A tyrosine at the very beginning of the target's fold marked this site, a stretch of β-sheet with hydrophobic side chains and polar neighbours. The target was the CRISPR-associated endoribonuclease Cas2, and the binder a helical, 94-residue minibinder.

Target sequence: MYAIIVYDVGVERIDAVRHILKKYLTWIQNSAFEGEITTGKLEEVRILIANVIDKEKDSVVVYSINNPAWIEKKTWGRDKGTTDNVL

Starting design: SRAELERRLMETARRIERRLREAGIPTEPARNLQRLIRDFARAGRENRKSMPYAIAAVRVHVQLLFLLKLGENDAETRRLVHEAMRLHREILRS

The two are predicted to dock like this:
Amino acid sequence: MYAIIVYDVGVERIDAVRHILKKYLTWIQNSAFEGEITTGKLEEVRILIANVIDKEKDSVVVYSINNPAWIEKKTWGRDKGTTDNVL
Amino acid sequence: SRAELERRLMETARRIERRLREAGIPTEPARNLQRLIRDFARAGRENRKSMPYAIAAVRVHVQLLFLLKLGENDAETRRLVHEAMRLHREILRS
Repeated sequence: MYAIIVYDVGVERIDAVRHILKKYLTWIQNSAFEGEITTGKLEEVRILIANVIDKEKDSVVVYSINNPAWIEKKTWGRDKGTTDNVL
Repeated sequence: SRAELERRLMETARRIERRLREAGIPTEPARNLQRLIRDFARAGRENRKSMPYAIAAVRVHVQLLFLLKLGENDAETRRLVHEAMRLHREILRS
């Protein structure tokens, strides 16, 4: 699948999040990483990120593109209130 | 028409760049948006049911979110970014 991950994480935790993401994905700009990834590897990322973020303050939004007609949006940590329809 | 919506989206993206410059805010993210919109339009002309098109669509959306944050303290930038977001959604529904 193709994943695009956007994070809004406290400055004291941002380096840990970036360190994890760069092992699996390519940094694009600002707080975004993207690339091809398997479901299993994405689950590894989720677990690692869950261990370093503050679930009450931090937000990591994951866009998973499994096929052209199916774009899935998930949030790890705090949902900051966006209800944007997946594209 | 979709072509008209795409032209309006690019025009709005250029207005965002001009507004960021006027406001003294870094303009590179707006130029990146323009590049991503061109990629999105090209992918749509090739195959709107393709993975490249879906990826290009998400890239445009993500770039607009960055711009909304970048211009959060500038009302005109926020207005223009919201307009671009609306146009982008309309293209995807067309």

All structures and outcomes were computed from models of the interface, not measured. Each step edited the current lead, initially the starting design, and only improvements were carried forward.

## Step 1: N32Y+M51V

Binder Asn32 hydrogen-bonded to target Gln29, while Met51 lay against target Ile65 through Pro68. For the N32Y+M51V variant, predicted affinity fell relative to the starting design. Tyr32 replaced the bond with packing, and Val51 reached only target Asn67 and Pro68. Either loss could have been responsible.

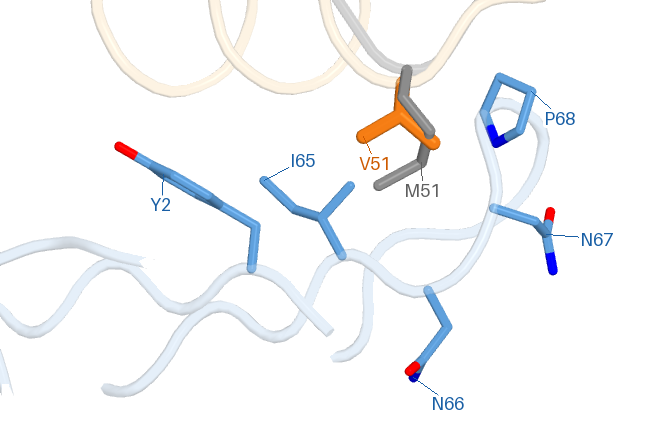
M51V is shown with the old side chain gray, the new one orange, and target Tyr2 and Ile65 through Pro68 blue. The close-ups each come from a single predicted structure, whose polar contacts are dashed; the description keeps to bonds found in a majority of the models.

## Step 2: Q63E

Binder Gln63 also hydrogen-bonded to target Gln29. In the model, Q63E seemed to bind about as strongly as the current lead. Glutamate kept the bond, suggesting that an acceptor sufficed here.

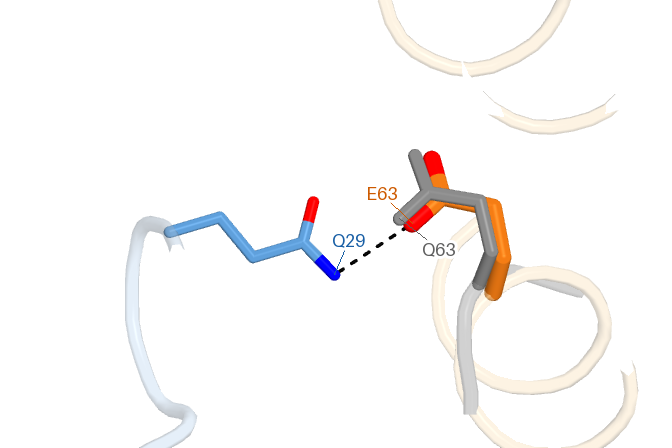
Q63E is shown beside target Gln29.

## Step 3: S50R+R93V

Binder Ser50, in a loop, grazed target Pro68, and Arg93 had no steady target contact. Modelled in the complex, S50R+R93V appeared to be a weaker binder. The contacts were essentially unchanged and did not explain why.

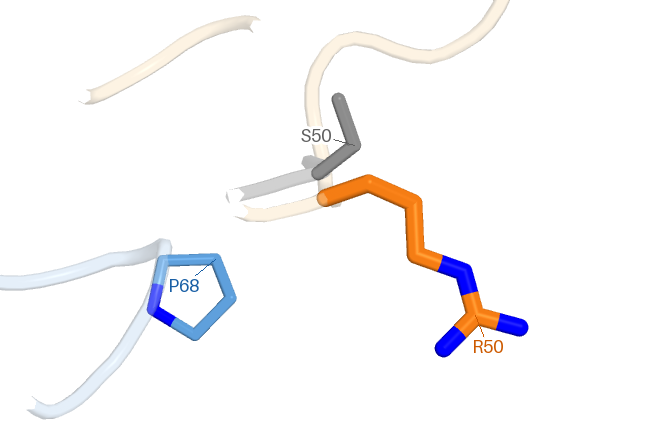
S50R is shown near target Pro68.

## Step 4: R59E+R93E

Binder Arg59, on helix 3, hydrogen-bonded to target Tyr2 and formed a salt bridge with target Glu34; Arg93 had no target partner. With R59E+R93E introduced, predicted affinity dropped sharply. The binder could no longer be placed reliably. Repulsion between Glu59 and target Glu34 was a likely cause, although the two charge reversals were not separated.

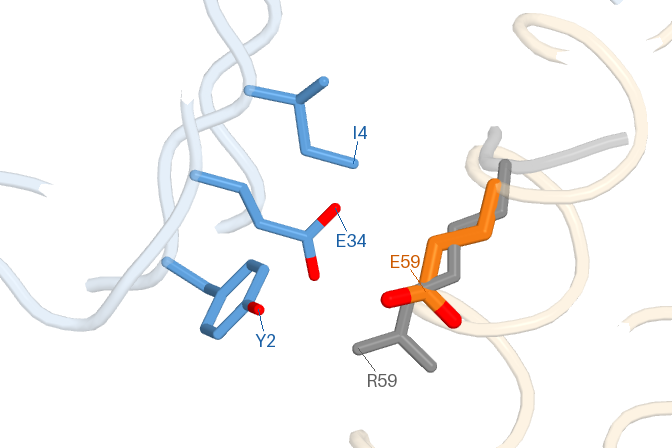
R59E is shown with target Tyr2, Ile4 and Glu34.

## Step 5: P26S+G44A

Neither binder Pro26, in a loop, nor Gly44, in helix 2, touched the target consistently. For P26S+G44A, computed affinity rose, and the variant became the current lead. No new contact accounted for this. Alanine may have steadied the helix, or serine relaxed the loop.

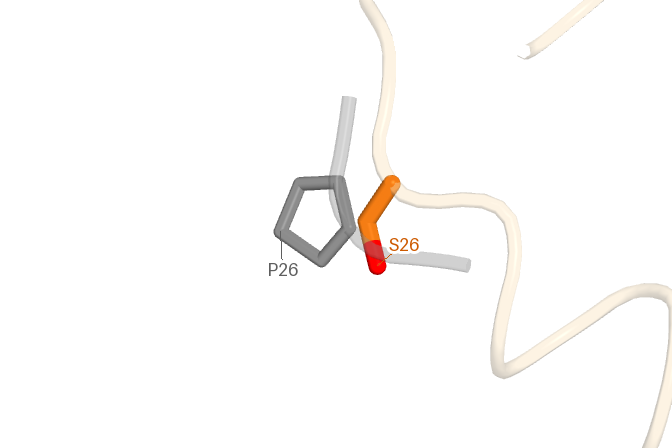
P26S is shown with no target residue close enough to draw.

## Step 6: I55V+L65M

Binder Ile55 rested on target Tyr2 and Ile65, while Leu65 brushed target Tyr63 and Thr83. The prediction suggested that I55V+L65M bound far less strongly than the current lead. Val55 kept both partners, and Met65 settled against target Thr83 and Asp84. Methionine may have suited those polar neighbours poorly, but neither edit was isolated.

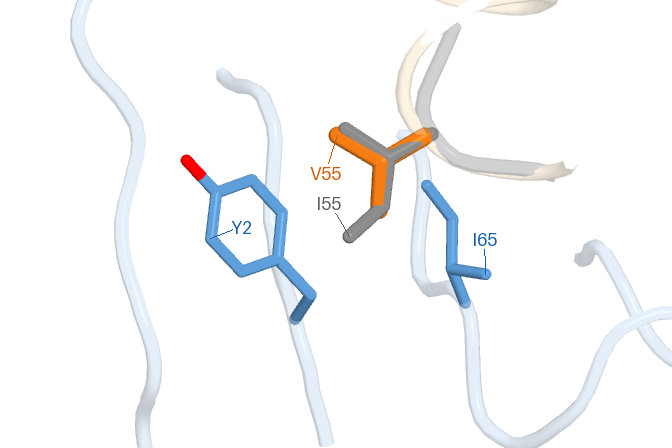
I55V is shown with target Tyr2 and Ile65.

## Step 7: P29D

Binder Pro29, in helix 2, made no lasting target contact. The modelled P29D variant appeared to be a stronger binder and became the current lead. Asp29 hydrogen-bonded to target Asn30, and binder Phe66 packed more fully around target Val6, Ser31 and Ala32. The new bond probably helped, and removing proline may also have eased the helix.

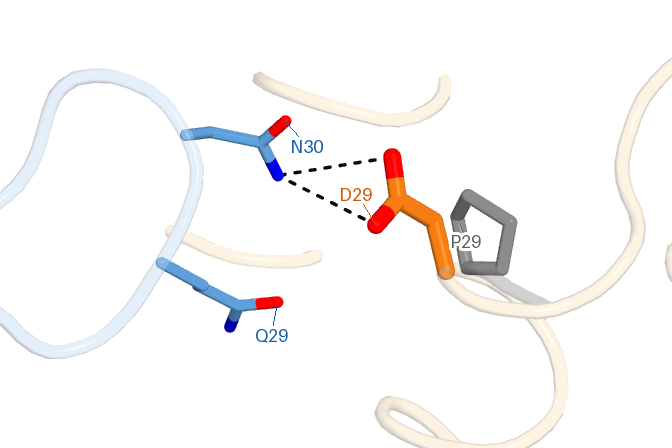
P29D is shown beside target Gln29 and Asn30.

## Step 8: M51Q+I55V

Binder Met51 ran along target Ile65 through Pro68, and Ile55 met target Tyr2 and Ile65. With M51Q+I55V introduced, predicted affinity rose, and both edits joined the current lead.

Gln51 packed against target Tyr2 and Asn66 and hydrogen-bonded to the Ile65 backbone, while Val55 kept its predecessor's partners. Binder Tyr53 and Ala54 gained target Pro68 and Asn67, respectively, though contacts with target Val86 and Ser31 disappeared. An amide can pair with exposed strand backbone far better than methionine, which plausibly contributed, but valine's share was unknown.

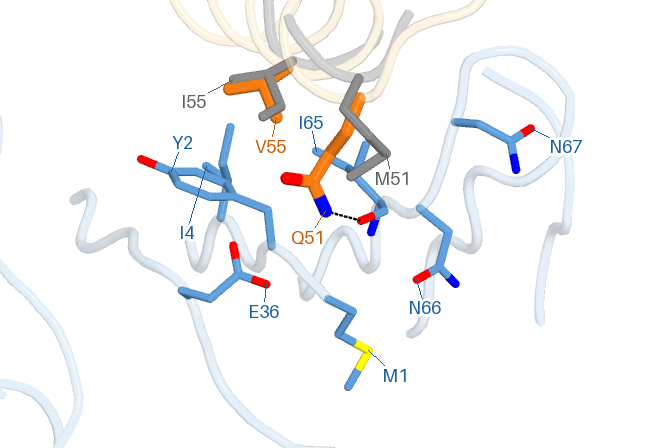
M51Q+I55V is shown with target residues including Tyr2, Ile65 and Asn66.

## Step 9: F66T

Binder Phe66 covered target Val6, Asn30 and Ala32. For F66T, expected affinity fell below that of the current lead. Threonine reached only Asn30, presumably leaving the small hydrophobic patch uncovered.

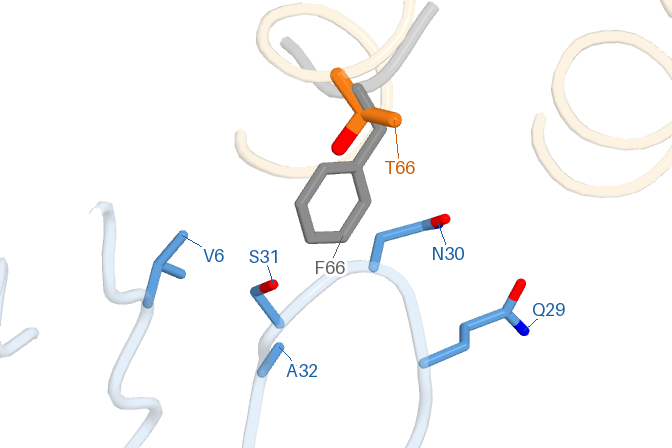
F66T is shown with target Val6 and Gln29 through Ala32.

## Step 10: L36S+V62L

Binder Leu36 skimmed target Gln29, and Val62 sat on target Val6 and Tyr63. In the model, L36S+V62L seemed to bind much more weakly. Ser36 lost contact, Leu62 added target Ile4, and binder His61 left target Tyr63. Leucine may have crowded the interface, or serine destabilized helix 2.

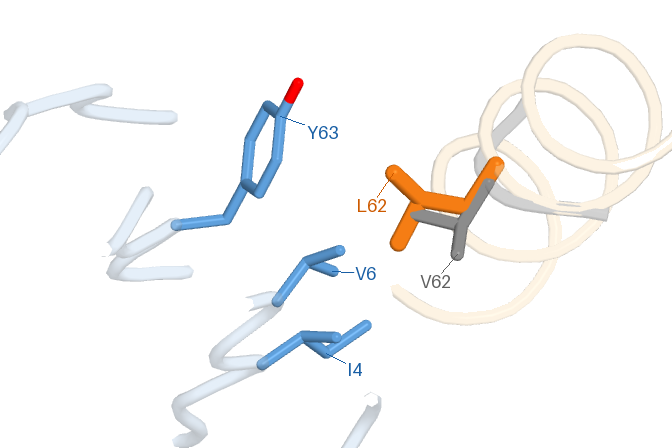
V62L is shown with target Ile4, Val6 and Tyr63.

## Step 11: A54S+A57G

Binder Ala54 nestled against target Asn67 and Pro68, while Ala57 just reached target Leu87. Modelled with the target, A54S+A57G looked a far weaker binder. Ser54 met target Ile71 instead, Gly57 made no steady contact, and binder Gln51 and Tyr53 lost packing. Both new residues favor helices less than alanine does, so helix 3 may have loosened.

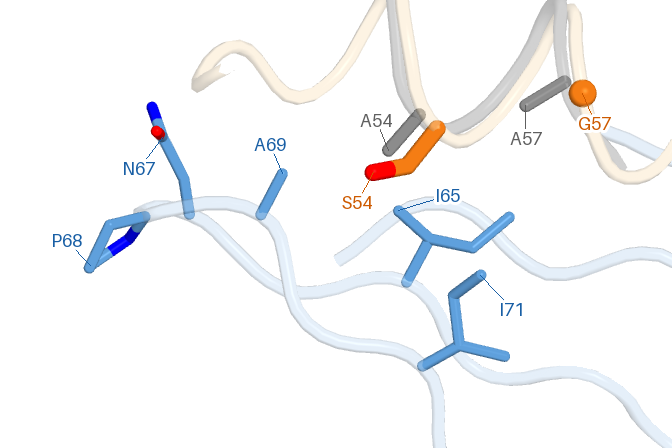
A54S+A57G is shown with target residues including Asn67, Pro68 and Ile71.

## Step 12: L36G+S50F

Binder Leu36 lightly touched target Gln29, and Ser50 grazed target Asn67 and Pro68. With L36G+S50F introduced, computed affinity fell steeply. Gly36 lost contact, Phe50 merely brushed Pro68, and binder Asn32 lost its hydrogen bond to Gln29. As in step 10, removing Leu36 may have unsettled helix 2, though a second edit again clouded the cause.

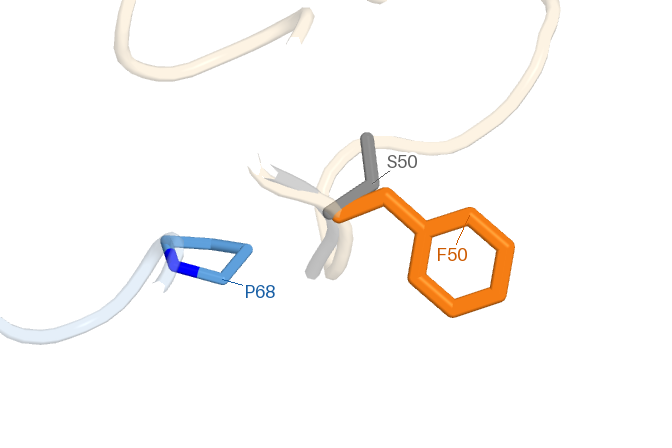
S50F is shown near target Pro68.

## Step 13: A54L

Binder Ala54 held its methyl group against target Asn67 and Pro68. For A54L, predicted affinity sank far below that of the current lead. Leucine instead contacted target Ile65, Ala69, Trp70 and Ile71, while binder Gln51 lost target Asn66 and Tyr53 lost target Pro68. The extra bulk apparently displaced its neighbours.

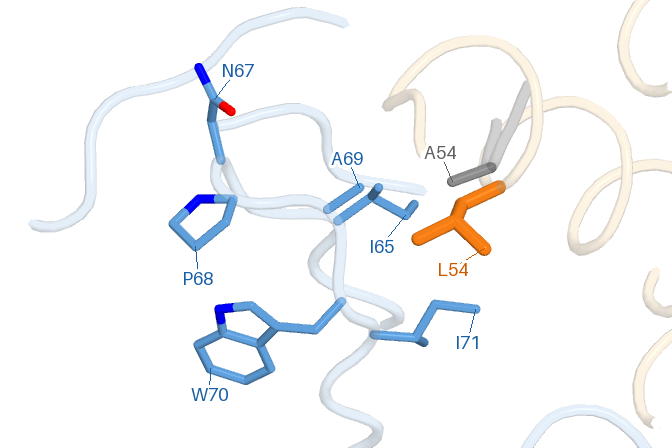
A54L is shown with target Ile65 and Asn67 through Ile71.

## Step 14: H61I

Binder His61 leaned on target Tyr63 and Leu87. The model suggested that H61I bound far less tightly. Isoleucine kept Leu87 but traded Tyr63 for target Val86. New packing appeared elsewhere, yet the bond from binder Asp29 to target Asn30 disappeared, as did contacts from binder Gln51 and Tyr53. The histidine ring may have helped seat the whole binder.

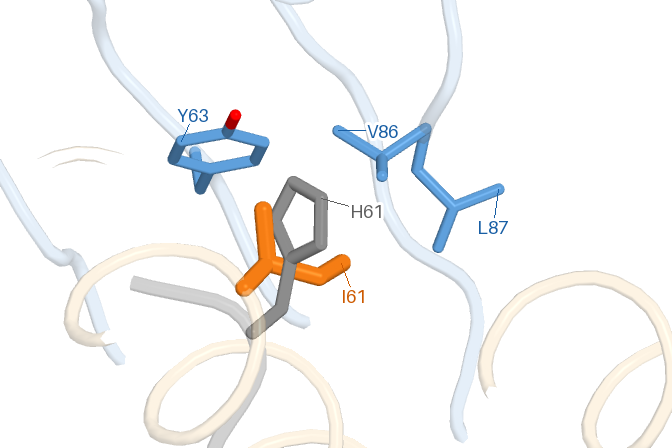
H61I is shown with target Tyr63, Val86 and Leu87.

## Step 15: Q51T+V55A

Binder Gln51 bonded to the backbone of target Ile65, and Val55 pressed against target Tyr2 and Ile65. The modelled Q51T+V55A variant appeared to be a much weaker binder. Thr51 made only glancing contacts, Ala55 kept only Tyr2, and binder Tyr53 and Ala54 lost their packing. Both replacements were probably too short.

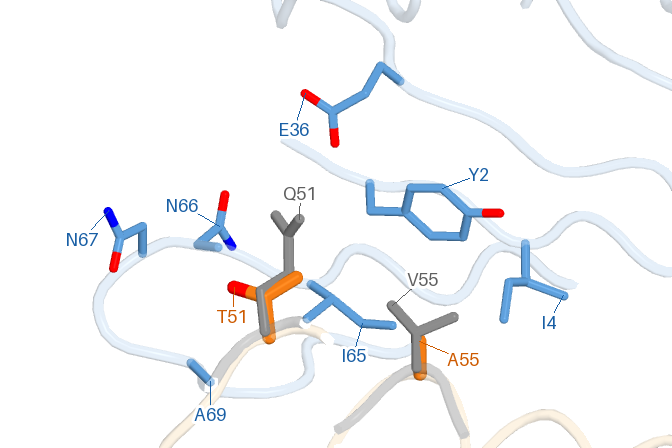
Q51T+V55A is shown with target residues including Tyr2, Ile65 and Asn66.

## Step 16: A57L

Binder Ala57 scarcely reached target Leu87. With A57L introduced, predicted affinity held steady, and the edit was not kept. Leucine packed against Leu87, but extra contact with this terminal residue seemingly added little.

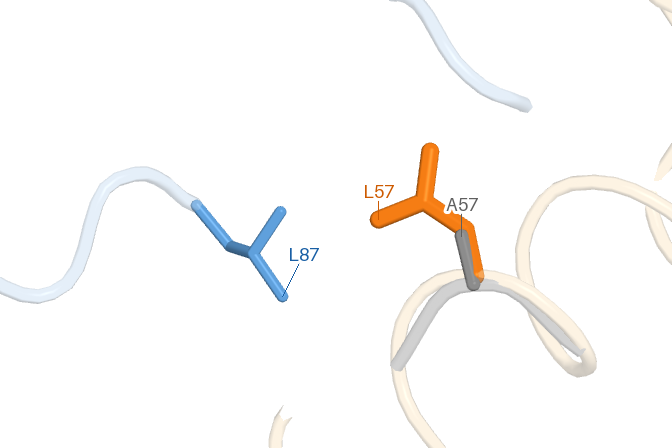
A57L is shown beside target Leu87.

## Step 17: Y53W+H61R

Binder Tyr53 lay on target Pro68, and His61 on target Tyr63 and Leu87. For Y53W+H61R, computed affinity fell. Trp53 and binder Ala54 lost their packing. Arg61 hydrogen-bonded to the Leu87 backbone but left Tyr63 and approached target Lys73. Lost packing and charge repulsion may have outweighed the new bond.

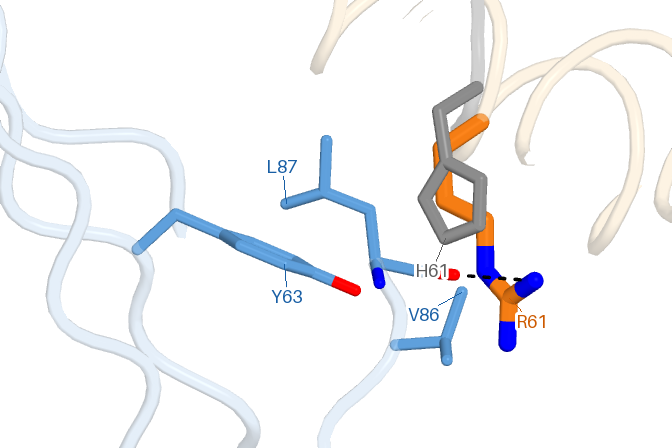
H61R is shown with target Tyr63, Val86 and Leu87.

## Step 18: A3E+Q51M

Binder Ala3, in helix 1, had no steady target contact; Gln51 met target Tyr2, Asn66 and the Ile65 backbone. In the prediction, A3E+Q51M seemed to bind far less strongly than the current lead. Met51 resumed its original packing without the backbone bond, and binder Tyr53 and Ala54 lost the contacts gained in step 8. This supported a role for glutamine, though A3E could not be excluded.

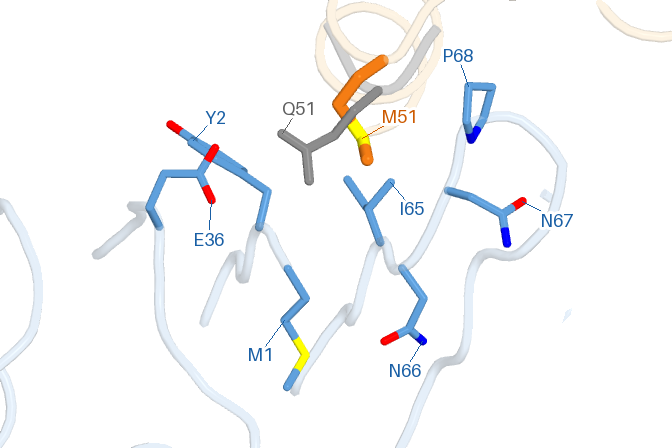
Q51M is shown with target residues including Tyr2 and Ile65 through Pro68.

## The resulting design

The best design came from step 8 and carried P26S+P29D+G44A+M51Q+I55V. It was predicted to bind far better than the starting design, with a confidently modelled interface.

Final sequence: SRAELERRLMETARRIERRLREAGISTEDARNLQRLIRDFARAARENRKSQPYAVAAVRVHVQLLFLLKLGENDAETRRLVHEAMRLHREILRS

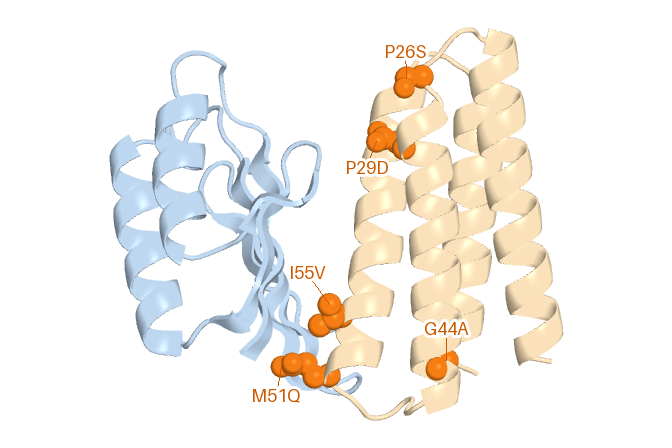
The final complex is shown with the target pale blue, the binder pale orange, and side chains that differ from the start as orange spheres.

The predictions favored an interface carried by binder helix 3. Its hydrophobic core of Val55, Val58, Val62 and Phe66 covered target Tyr2, Ile4, Val6, Ala32, Tyr63, Ile65 and Ile71. Beside it, the favored arrangement had Tyr53 and a small Ala54 on target Pro68, His61 on target Tyr63, and Leu92 on target Leu87.

Around that core, the models favored matched polar side chains: a long amide at binder position 51 for the target Ile65 backbone, arginine at 59 for target Tyr2 and Glu34, aspartate at 29 for target Asn30, and hydrogen-bonding groups at 32 and 63 for target Gln29.

Single edits argued against bulk at binder position 54, isoleucine at 61 and a small polar residue at 66, whereas Leu57 and Glu63 were tolerated. Paired edits argued, less conclusively, against reversing the charge at 59, shortening 51, enlarging 62, removing Leu36 or putting glycine in the helices.